# Antibody swaps against a Thermoprotei biotin attachment protein

The target is a biotin attachment protein from Thermoprotei, or possibly one domain of it. Its site spans several strands and adjoining loops, mixing hydrophobic side chains, acidic residues and accessible backbone.

Target sequence: MIREIVVPKDLWPRRGDWRGKIINIYVSEGDKVSSGDQLFEIEIEKAVLVIESEHNGVIKKILVKPGDDVRPGDPVMIIETSDD

Starting antibody Fv: VH: QVQLPESGPRLVKPSETLSLTCSVSGESMSRSRNYWTWIRQHPGKGLEWIGNINQLERANYSPSLKTRLTISIDTSKNQFYLRLNSATAADTAVYYCARIAYREIEEGRYASSIDVWGQGTTVTVSS VL: DIVMTQSPLSLPVTPGEPASISCRSSQSLVNSNGDSLLDWYLQKPGQSPQLLIYLASRRYSGVPDRFSGSGSGTYFTLKISRVEAEDVGVYYCMQGKRAKRTFGQGTKVEIK

In silico complex, binder last:
């Protein structure tokens, strides 16, 4: 199943109008990942947060690069999932 | 200048909890892009990363220690803590606190290196 | 886990001569920018470790230019062009590709 991996909307306990910045991306297109694997880091108001995969699958496309500004719900990657 | 002195008991009995405090001076933990890190070094051996935590209490743990390990932070005291339950002789080591700092060195390029280390404290687990 | 393997583990040196230490990772350390997330640290006798090189080849502030790092992907080298007595200690490579950091076993550099 093809899914978007997005910037989590509930990661920060404040209103969903916050902005973040991509710091690091741990994976490349074609990489196999498991649920719980680290995918990327974002900085939100000086806090660095590691974002993990919710699914098993293969990274099909990376839509962002380090330094990019992002908002809650923005697509970061495309994953082809193998779990249900 | 940022300094990371470690403190806590130097002798721990087997099966008890190994507890250490790192007191951060020279910067506020609540306003920094850092992971506050514990690293240990067994006698005559190399360095082992234990885990870290940020100001939002997001922690990462070494898988081999995770079931016994808690790292916590108190930003109002500018301190972070190590708790390692059920200590054994294998936990005898020099324990360092350390700072992993996220630095933008150019637009869109980041380094996340250990740029500050504490002086280390020896903890012995023995009867 | 990303396993880091150093060679040699012991390196006796004569002052004034070059020294070279290698580090190999079990996985590529390259990020999406093409940077290799590899650090080098020196632990002098009786001291805490200190950062020497980051991003495989960049010298940290205050590190003498006789230290240089090179390599990319899975194989990296630290070179000391002319060893000085103050350069003795244990050298460690470390990967920063994962939130869980892992170190090489260390290379002990000592005067022979």
């Amino acid at each position: 199943m093809i899914r978007e991996i997005v910037v989590p909307k509930d990661l920060w306990p404040r209103r969903g109008d916050w902005r973040g910045k991509i710091i690091n991306i741990y994976v490349s297109e074609g990489d196999k990942v498991s649920s719980g694997d680290q995918l990327f880091e974002i900085e939100i108001e000086k806090a660095v947060l590691v974002i993990e995969s919710e699914h098993n699958g293969v990274i099909k496309k990376i839509l962002v690069k380090p330094g990019d500004d992002v908002r809650p719900g923005d697509p970061v990657m495309i994953i082809e999932t193998s779990d249900d | 200048q940022v300094q990371l002195p470690e403190s806590g008991p130097r002798l721990v009995k087997p099966s008890e909890t190994l507890s250490l405090t790192c007191s951060v001076s020279g910067e506020s933990m609540s306003r920094s892009r850092n992971y506050w890190t514990w690293i240990r070094q067994h006698p005559g051996k190399g360095l082992e990363w234990i885990g870290n935590i940020n100001q939002l209490e997001r922690a990462n743990y070494s898988p081999s220690l995770k079931t016994r390990l808690t790292i916590s932070i108190d930003t109002s005291k500018n301190q972070f803590y190590l708790r390692l339950n059920s200590a054994t002789a294998a936990d005898t080591a020099v324990y360092y606190c350390a700072r992993i700092a996220y630095r933008e060195i150019e637009e869109g390029r980041y380094a996340s290196s250990i740029d500050v280390w504490g002086q280390g404290t020896t903890v012995t687990v023995s009867s | 886990d990303i396993v880091m393997t150093q060679s040699p583990l012991s390196l006796p040196v004569t002052p004034g001569e070059p020294a070279s230490i290698s580090c190999r990772s079990s996985q590529s350390l390259v990020n999406s920018n093409g940077d290799s997330l590899l650090d080098w640290y020196l632990q002098k006798p009786g001291q805490s470790p200190q950062l020497l090189i980051y991003l495989a080849s960049r010298r940290y502030s205050g590190v003498p230019d006789r230290f240089s790092g090179s390599g990319s992907g899975t194989y990296f080298t630290l070179k000391i062009s002319r060893v000085e007595a103050e350069d003795v200690g244990v050298y460690y490579c470390m990967q920063g590709k994962r939130a869980k950091r892992t170190f090489g076993q260390g290379t002990k550099v000592e005067i022979k």

H: and L: mark the antibody's heavy and light chains; unprefixed residues belong to the target. Numbering is sequential along each chain. Every structure and binding effect here comes from computation, not experiment.

Initially, H:Y102 lies against I23 and V48 and hydrogen-bonds to E41, H:Y35 and H:N54 hydrogen-bond to the V48 backbone, and H:R33 forms a salt bridge with E43. Each design is compared with the parent sequence, the best so far, which stays in place unless beaten.

1. L:S32Y replaces a serine that grazes I25 and P66. The design is predicted to bind better and becomes the parent sequence. Tyrosine rests against I25, I62, K65 and P66, while H:Y110 leaves P66. The ring probably covers a largely hydrophobic patch that serine hardly reaches.

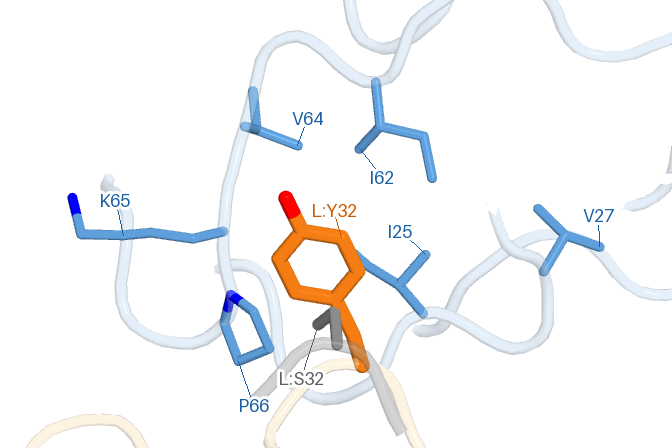
L:S32Y near I25, I62, K65 and P66, with the old side chain gray, the new one orange and target residues blue. These views use one predicted model apiece and draw its polar contacts as dashes; the text goes by what most predictions agree on, which may be fewer bonds.

2. H:N54Y + L:L37S changes the asparagine bonded to the V48 backbone and a leucine brushing N24. Predicted affinity is lower. The antibody sits differently, with H:Y54 against I23 and V48 and L:S37 lacking stable contact. Losing the backbone bond may matter, but either swap could be responsible.

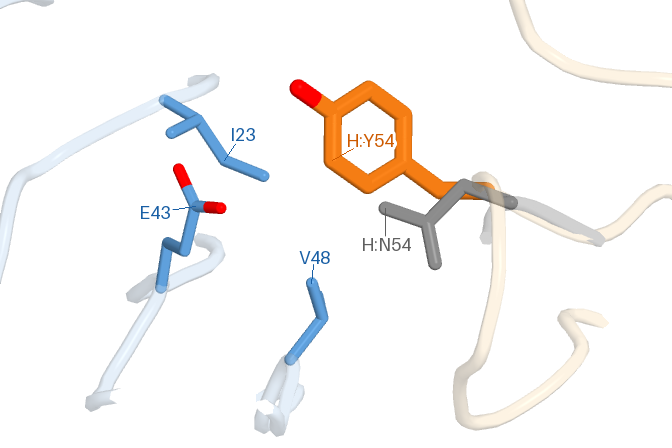
H:N54Y near I23, E43 and V48, with the old binder overlaid on the new pose.

3. H:S32D + L:L37I alters a serine skimming K46 and A47 and the leucine beside N24. The pair comes out behind in the prediction. Aspartate forms no salt bridge with K46, and isoleucine has no lasting target contact. A hydrogen bond gained between H:Q55 and the K46 backbone apparently does not compensate.

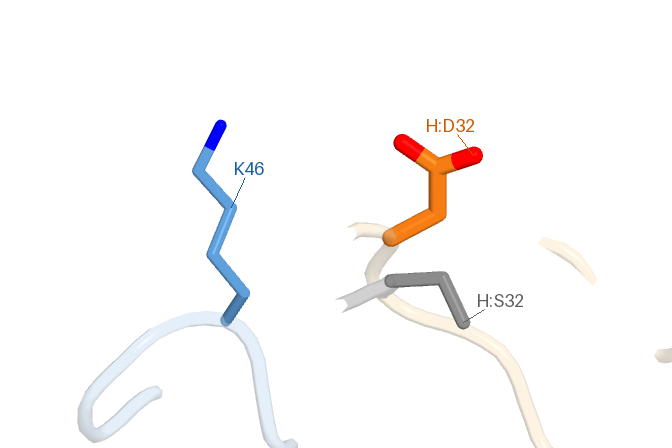
H:S32D beside K46.

4. L:L37T changes only the leucine that brushes N24. The swap is predicted to be deleterious. Like serine and isoleucine, threonine makes no steady contact, suggesting that leucine's particular reach and shape matter despite its light touch.

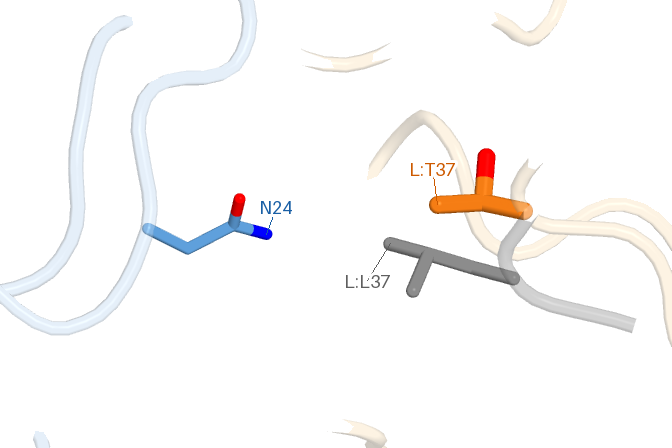
L:L37T beside N24.

5. H:G108R + H:Y110H replaces a glycine grazing P66 and G67 and a tyrosine resting on I23. This design is less likely to bind, by the model. Arginine contacts P66 and G67, bonds to the P66 backbone and forms a salt bridge with D68, while H:R58 gains a bond to the V50 backbone. Histidine retains I23, but L:Y32 loses K65. These mostly added contacts do not explain the result; perhaps the smaller, more polar histidine suits I23 less well.

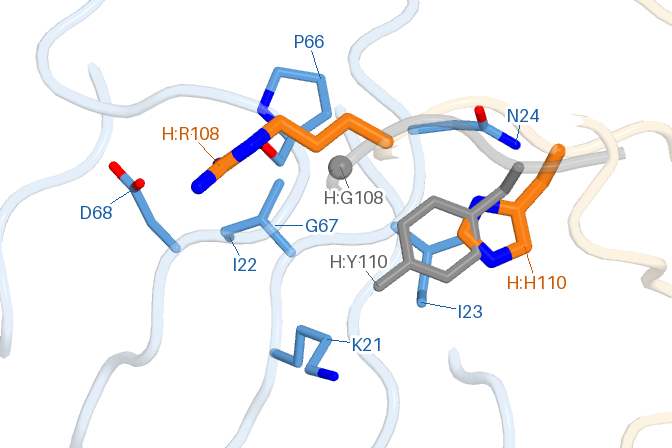
H:G108R + H:Y110H near I23, P66, G67 and D68.

6. H:G108I + L:G96S changes the glycine beside P66 and G67 and another without stable target contact. Predicted affinity is higher, and both swaps join the parent sequence. Isoleucine settles against P66 and G67. The backbones of L:S96 and L:K97 now hydrogen-bond to Q38, replacing the bond from L:A99. Nonpolar packing, the rearranged bonds or both could account for the gain.

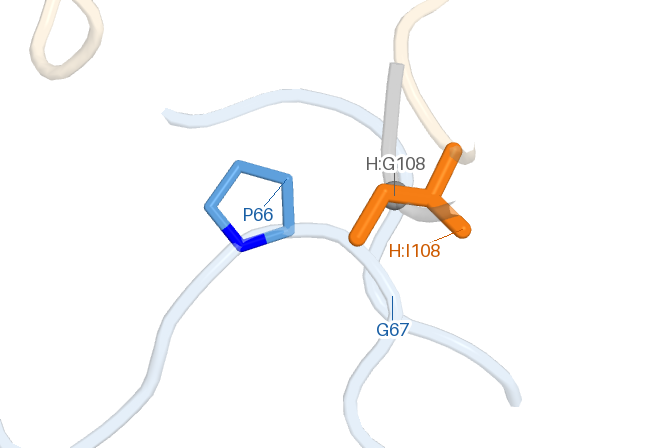
H:G108I beside P66 and G67.

7. L:Y32L replaces the tyrosine that now touches I25, I62 and P66 and shares a backbone-to-backbone hydrogen bond with I25. The design is predicted to bind worse. Leucine preserves that bond and the I25 and I62 contacts but misses P66, probably because it spans less surface than the ring.

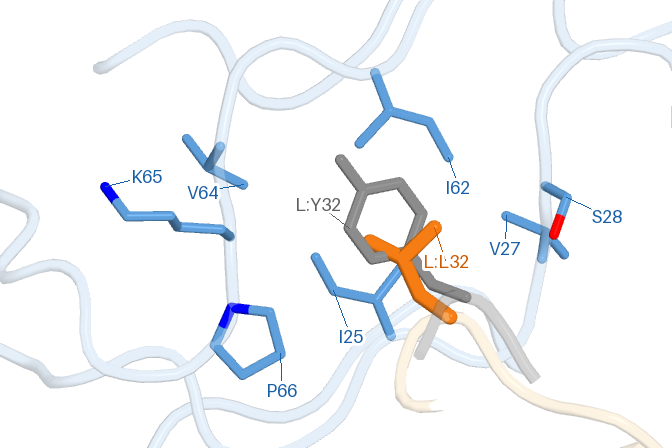
L:Y32L near I25, I62 and P66.

8. H:Y102S changes the tyrosine lying against I23, E41 and V48 and hydrogen-bonded to E41. Predicted affinity is far lower. No reliable binding arrangement emerges, so there are no new contacts to inspect. Serine keeps a hydroxyl but presumably lacks the reach for E41 and the bulk to cover its hydrophobic neighbours.

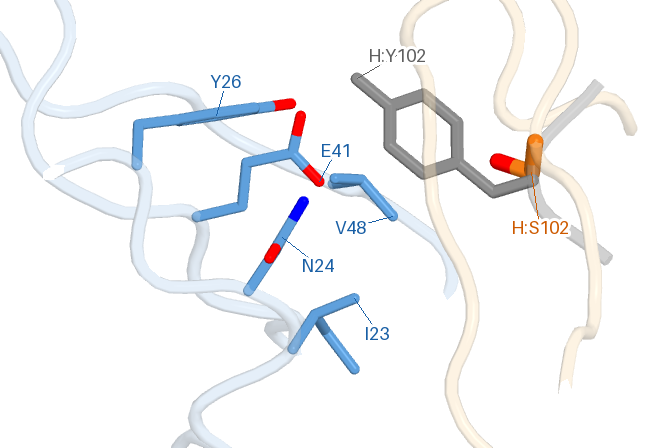
H:Y102S near I23, E41 and V48.

9. H:N54E + L:S96A alters the asparagine bonded to the V48 backbone and the serine whose backbone bonds to Q38. The design comes out far behind in the prediction and cannot be placed with confidence. A longer, charged glutamate may fit poorly against the target backbone, though the swaps' effects cannot be separated.

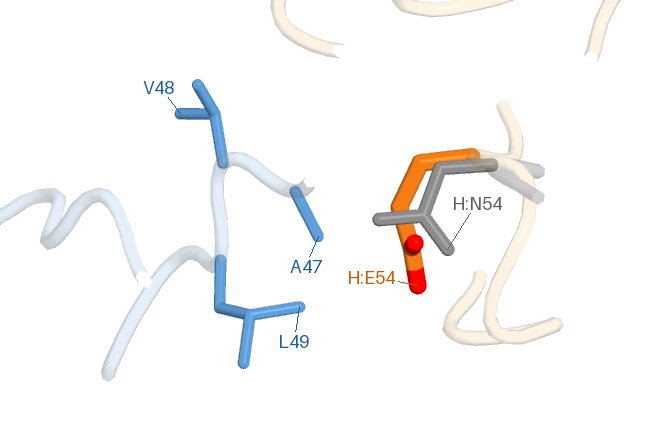
H:N54E near A47, V48 and L49.

10. H:S32P + H:L56N replaces a serine skimming K46 and a leucine resting on A47. The pair is predicted to be strongly deleterious. Proline meets K46, asparagine contacts W12 instead of A47, and H:Q55 bonds to the K46 backbone, but H:Y102 loses I23. Proline may distort its loop, or a polar amide may suit this hydrophobic spot poorly.

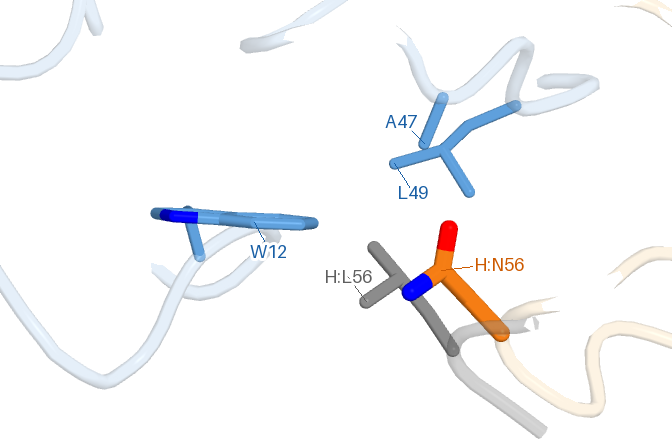
H:L56N near W12, A47 and L49.

11. L:Y32I swaps the tyrosine covering I25, I62 and P66. By the model, the design is less likely to bind. Isoleucine keeps the backbone bond and the I25 and P66 contacts but misses I62, and L:S96 loses its bond to Q38. As with leucine, hydrophobicity seems insufficient without the ring's breadth.

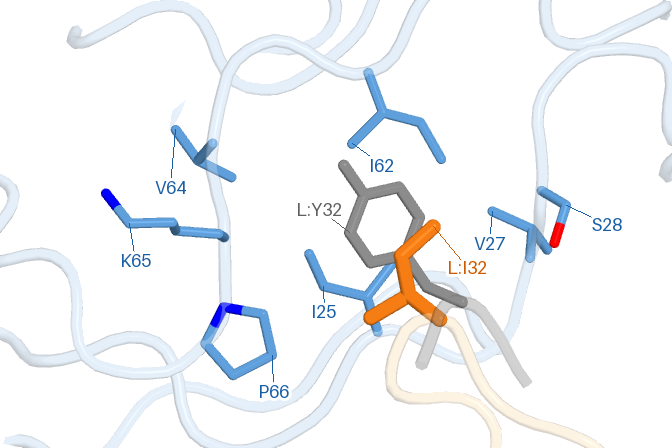
L:Y32I near I25, I62 and P66.

12. H:R58Y changes an arginine lying against L11 and L49. It comes out behind in the prediction. Tyrosine keeps L49, touches V50 and bonds to its backbone, but gives up L11. Arginine's long, flexible reach may be worth more than the added bond.

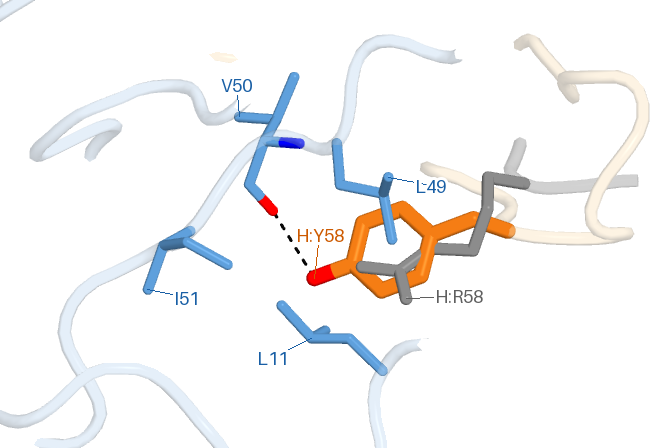
H:R58Y near L11, L49 and V50.

13. H:L56F + L:Y32K replaces the leucine on A47 and the tyrosine on I25, I62 and P66. The design is predicted to bind far worse, and its placement is uncertain. Lysine plausibly makes a poor cover for that hydrophobic patch, although phenylalanine may contribute too.

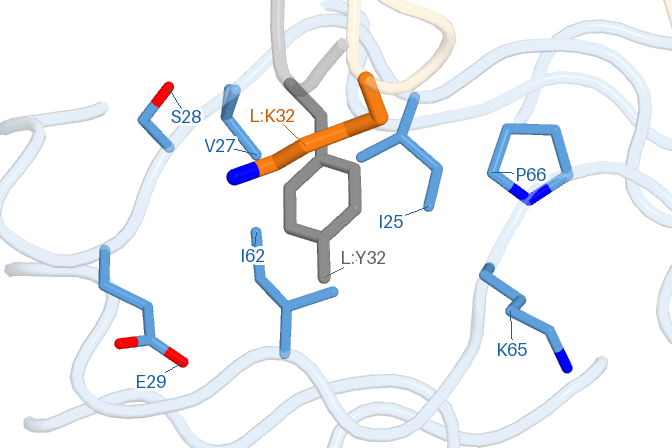
L:Y32K near I25, I62, K65 and P66.

14. H:Y110W + L:N31K alters the tyrosine on I23 and an asparagine lightly touching I25, Y26 and S28. The pair is predicted to be beneficial and enters the parent sequence. Tryptophan stays on I23, lysine hydrogen-bonds to N24 and lies against Y26, and L:Y32 gains S28. The larger ring, lysine's longer reach or both may help.

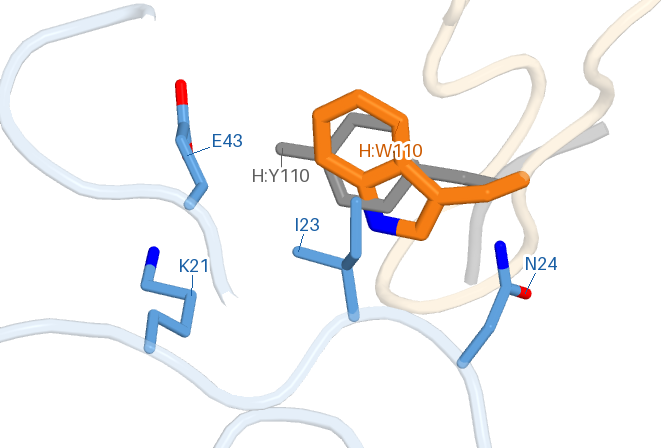
H:Y110W near K21, I23, N24 and E43.

15. H:N60K changes an asparagine that just reaches E52. The design comes out ahead in the prediction and becomes the parent sequence. Lysine lies against E52 and forms a salt bridge with it, so added length and complementary charge are the likely reasons.

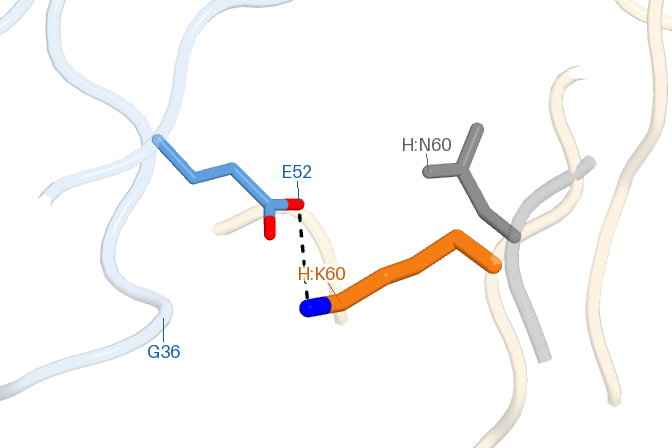
H:N60K near G36 and E52.

16. H:L56F + L:S96D replaces the leucine now touching W12 and A47 and the serine bonded through its backbone to Q38. Predicted affinity is lower. Both new residues keep those contacts. Elsewhere, H:R58 bonds to the V50 backbone, L:Y32 regains P66, and H:W110 takes over packing against E43 from H:R33, whose charge moves away from K46. These shifts offer no clear explanation.

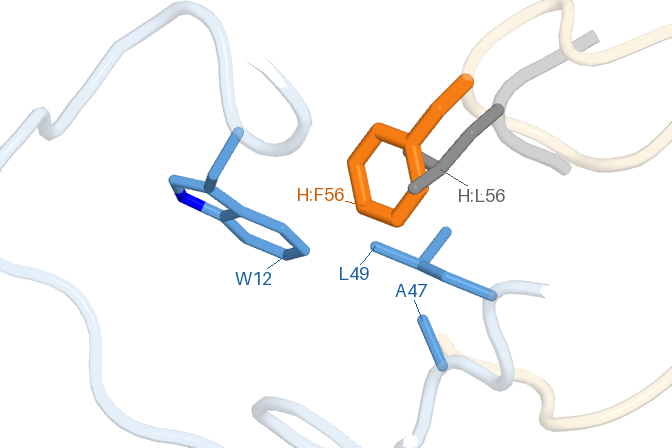
H:L56F near W12, A47 and L49.

Design 15 is the overall best, carrying L:S32Y + H:G108I + L:G96S + H:Y110W + L:N31K + H:N60K. It is predicted to bind far better than the start, with a confidently modelled interface.

Final sequence: VH: QVQLPESGPRLVKPSETLSLTCSVSGESMSRSRNYWTWIRQHPGKGLEWIGNINQLERAKYSPSLKTRLTISIDTSKNQFYLRLNSATAADTAVYYCARIAYREIEEIRWASSIDVWGQGTTVTVSS VL: DIVMTQSPLSLPVTPGEPASISCRSSQSLVKYNGDSLLDWYLQKPGQSPQLLIYLASRRYSGVPDRFSGSGSGTYFTLKISRVEAEDVGVYYCMQSKRAKRTFGQGTKVEIK

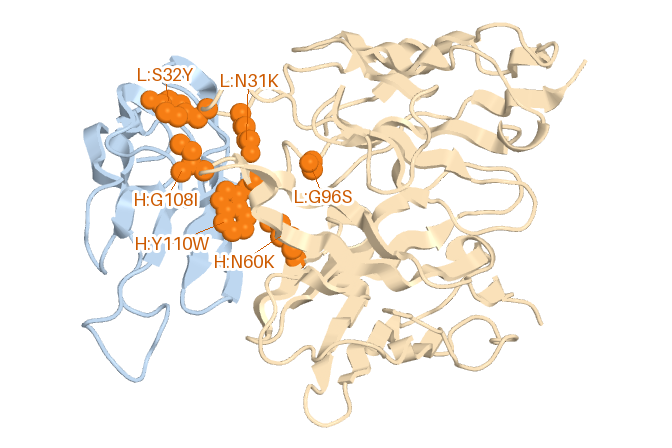
The final complex, with the target pale blue, the binder pale orange and side chains that differ from the start as orange spheres.

The predictions favor broad aromatic side chains over this target's hydrophobic strands: H:Y102 on I23 and V48, H:Y35 on V48 and V50, and L:Y32 on I25 and I62. Around them, the favored interface pairs positive residues with acids, H:K60 with E52 and H:R33 with E43. It also keeps hydrogen bonds from the compact H:N54 to the V48 backbone and from the light-chain backbone to Q38. H:W110 with L:K31, and H:I108 with L:S96, are supported only as pairs, and H:I108 is not among the final model's main contacts.

The predictions also favor keeping L:L37, which ends up against Y26, the long H:R58 and, less certainly, H:L56. They argue against shrinking H:Y102 or L:Y32, and against assuming that an extra hydrogen bond or salt bridge will repay lost packing.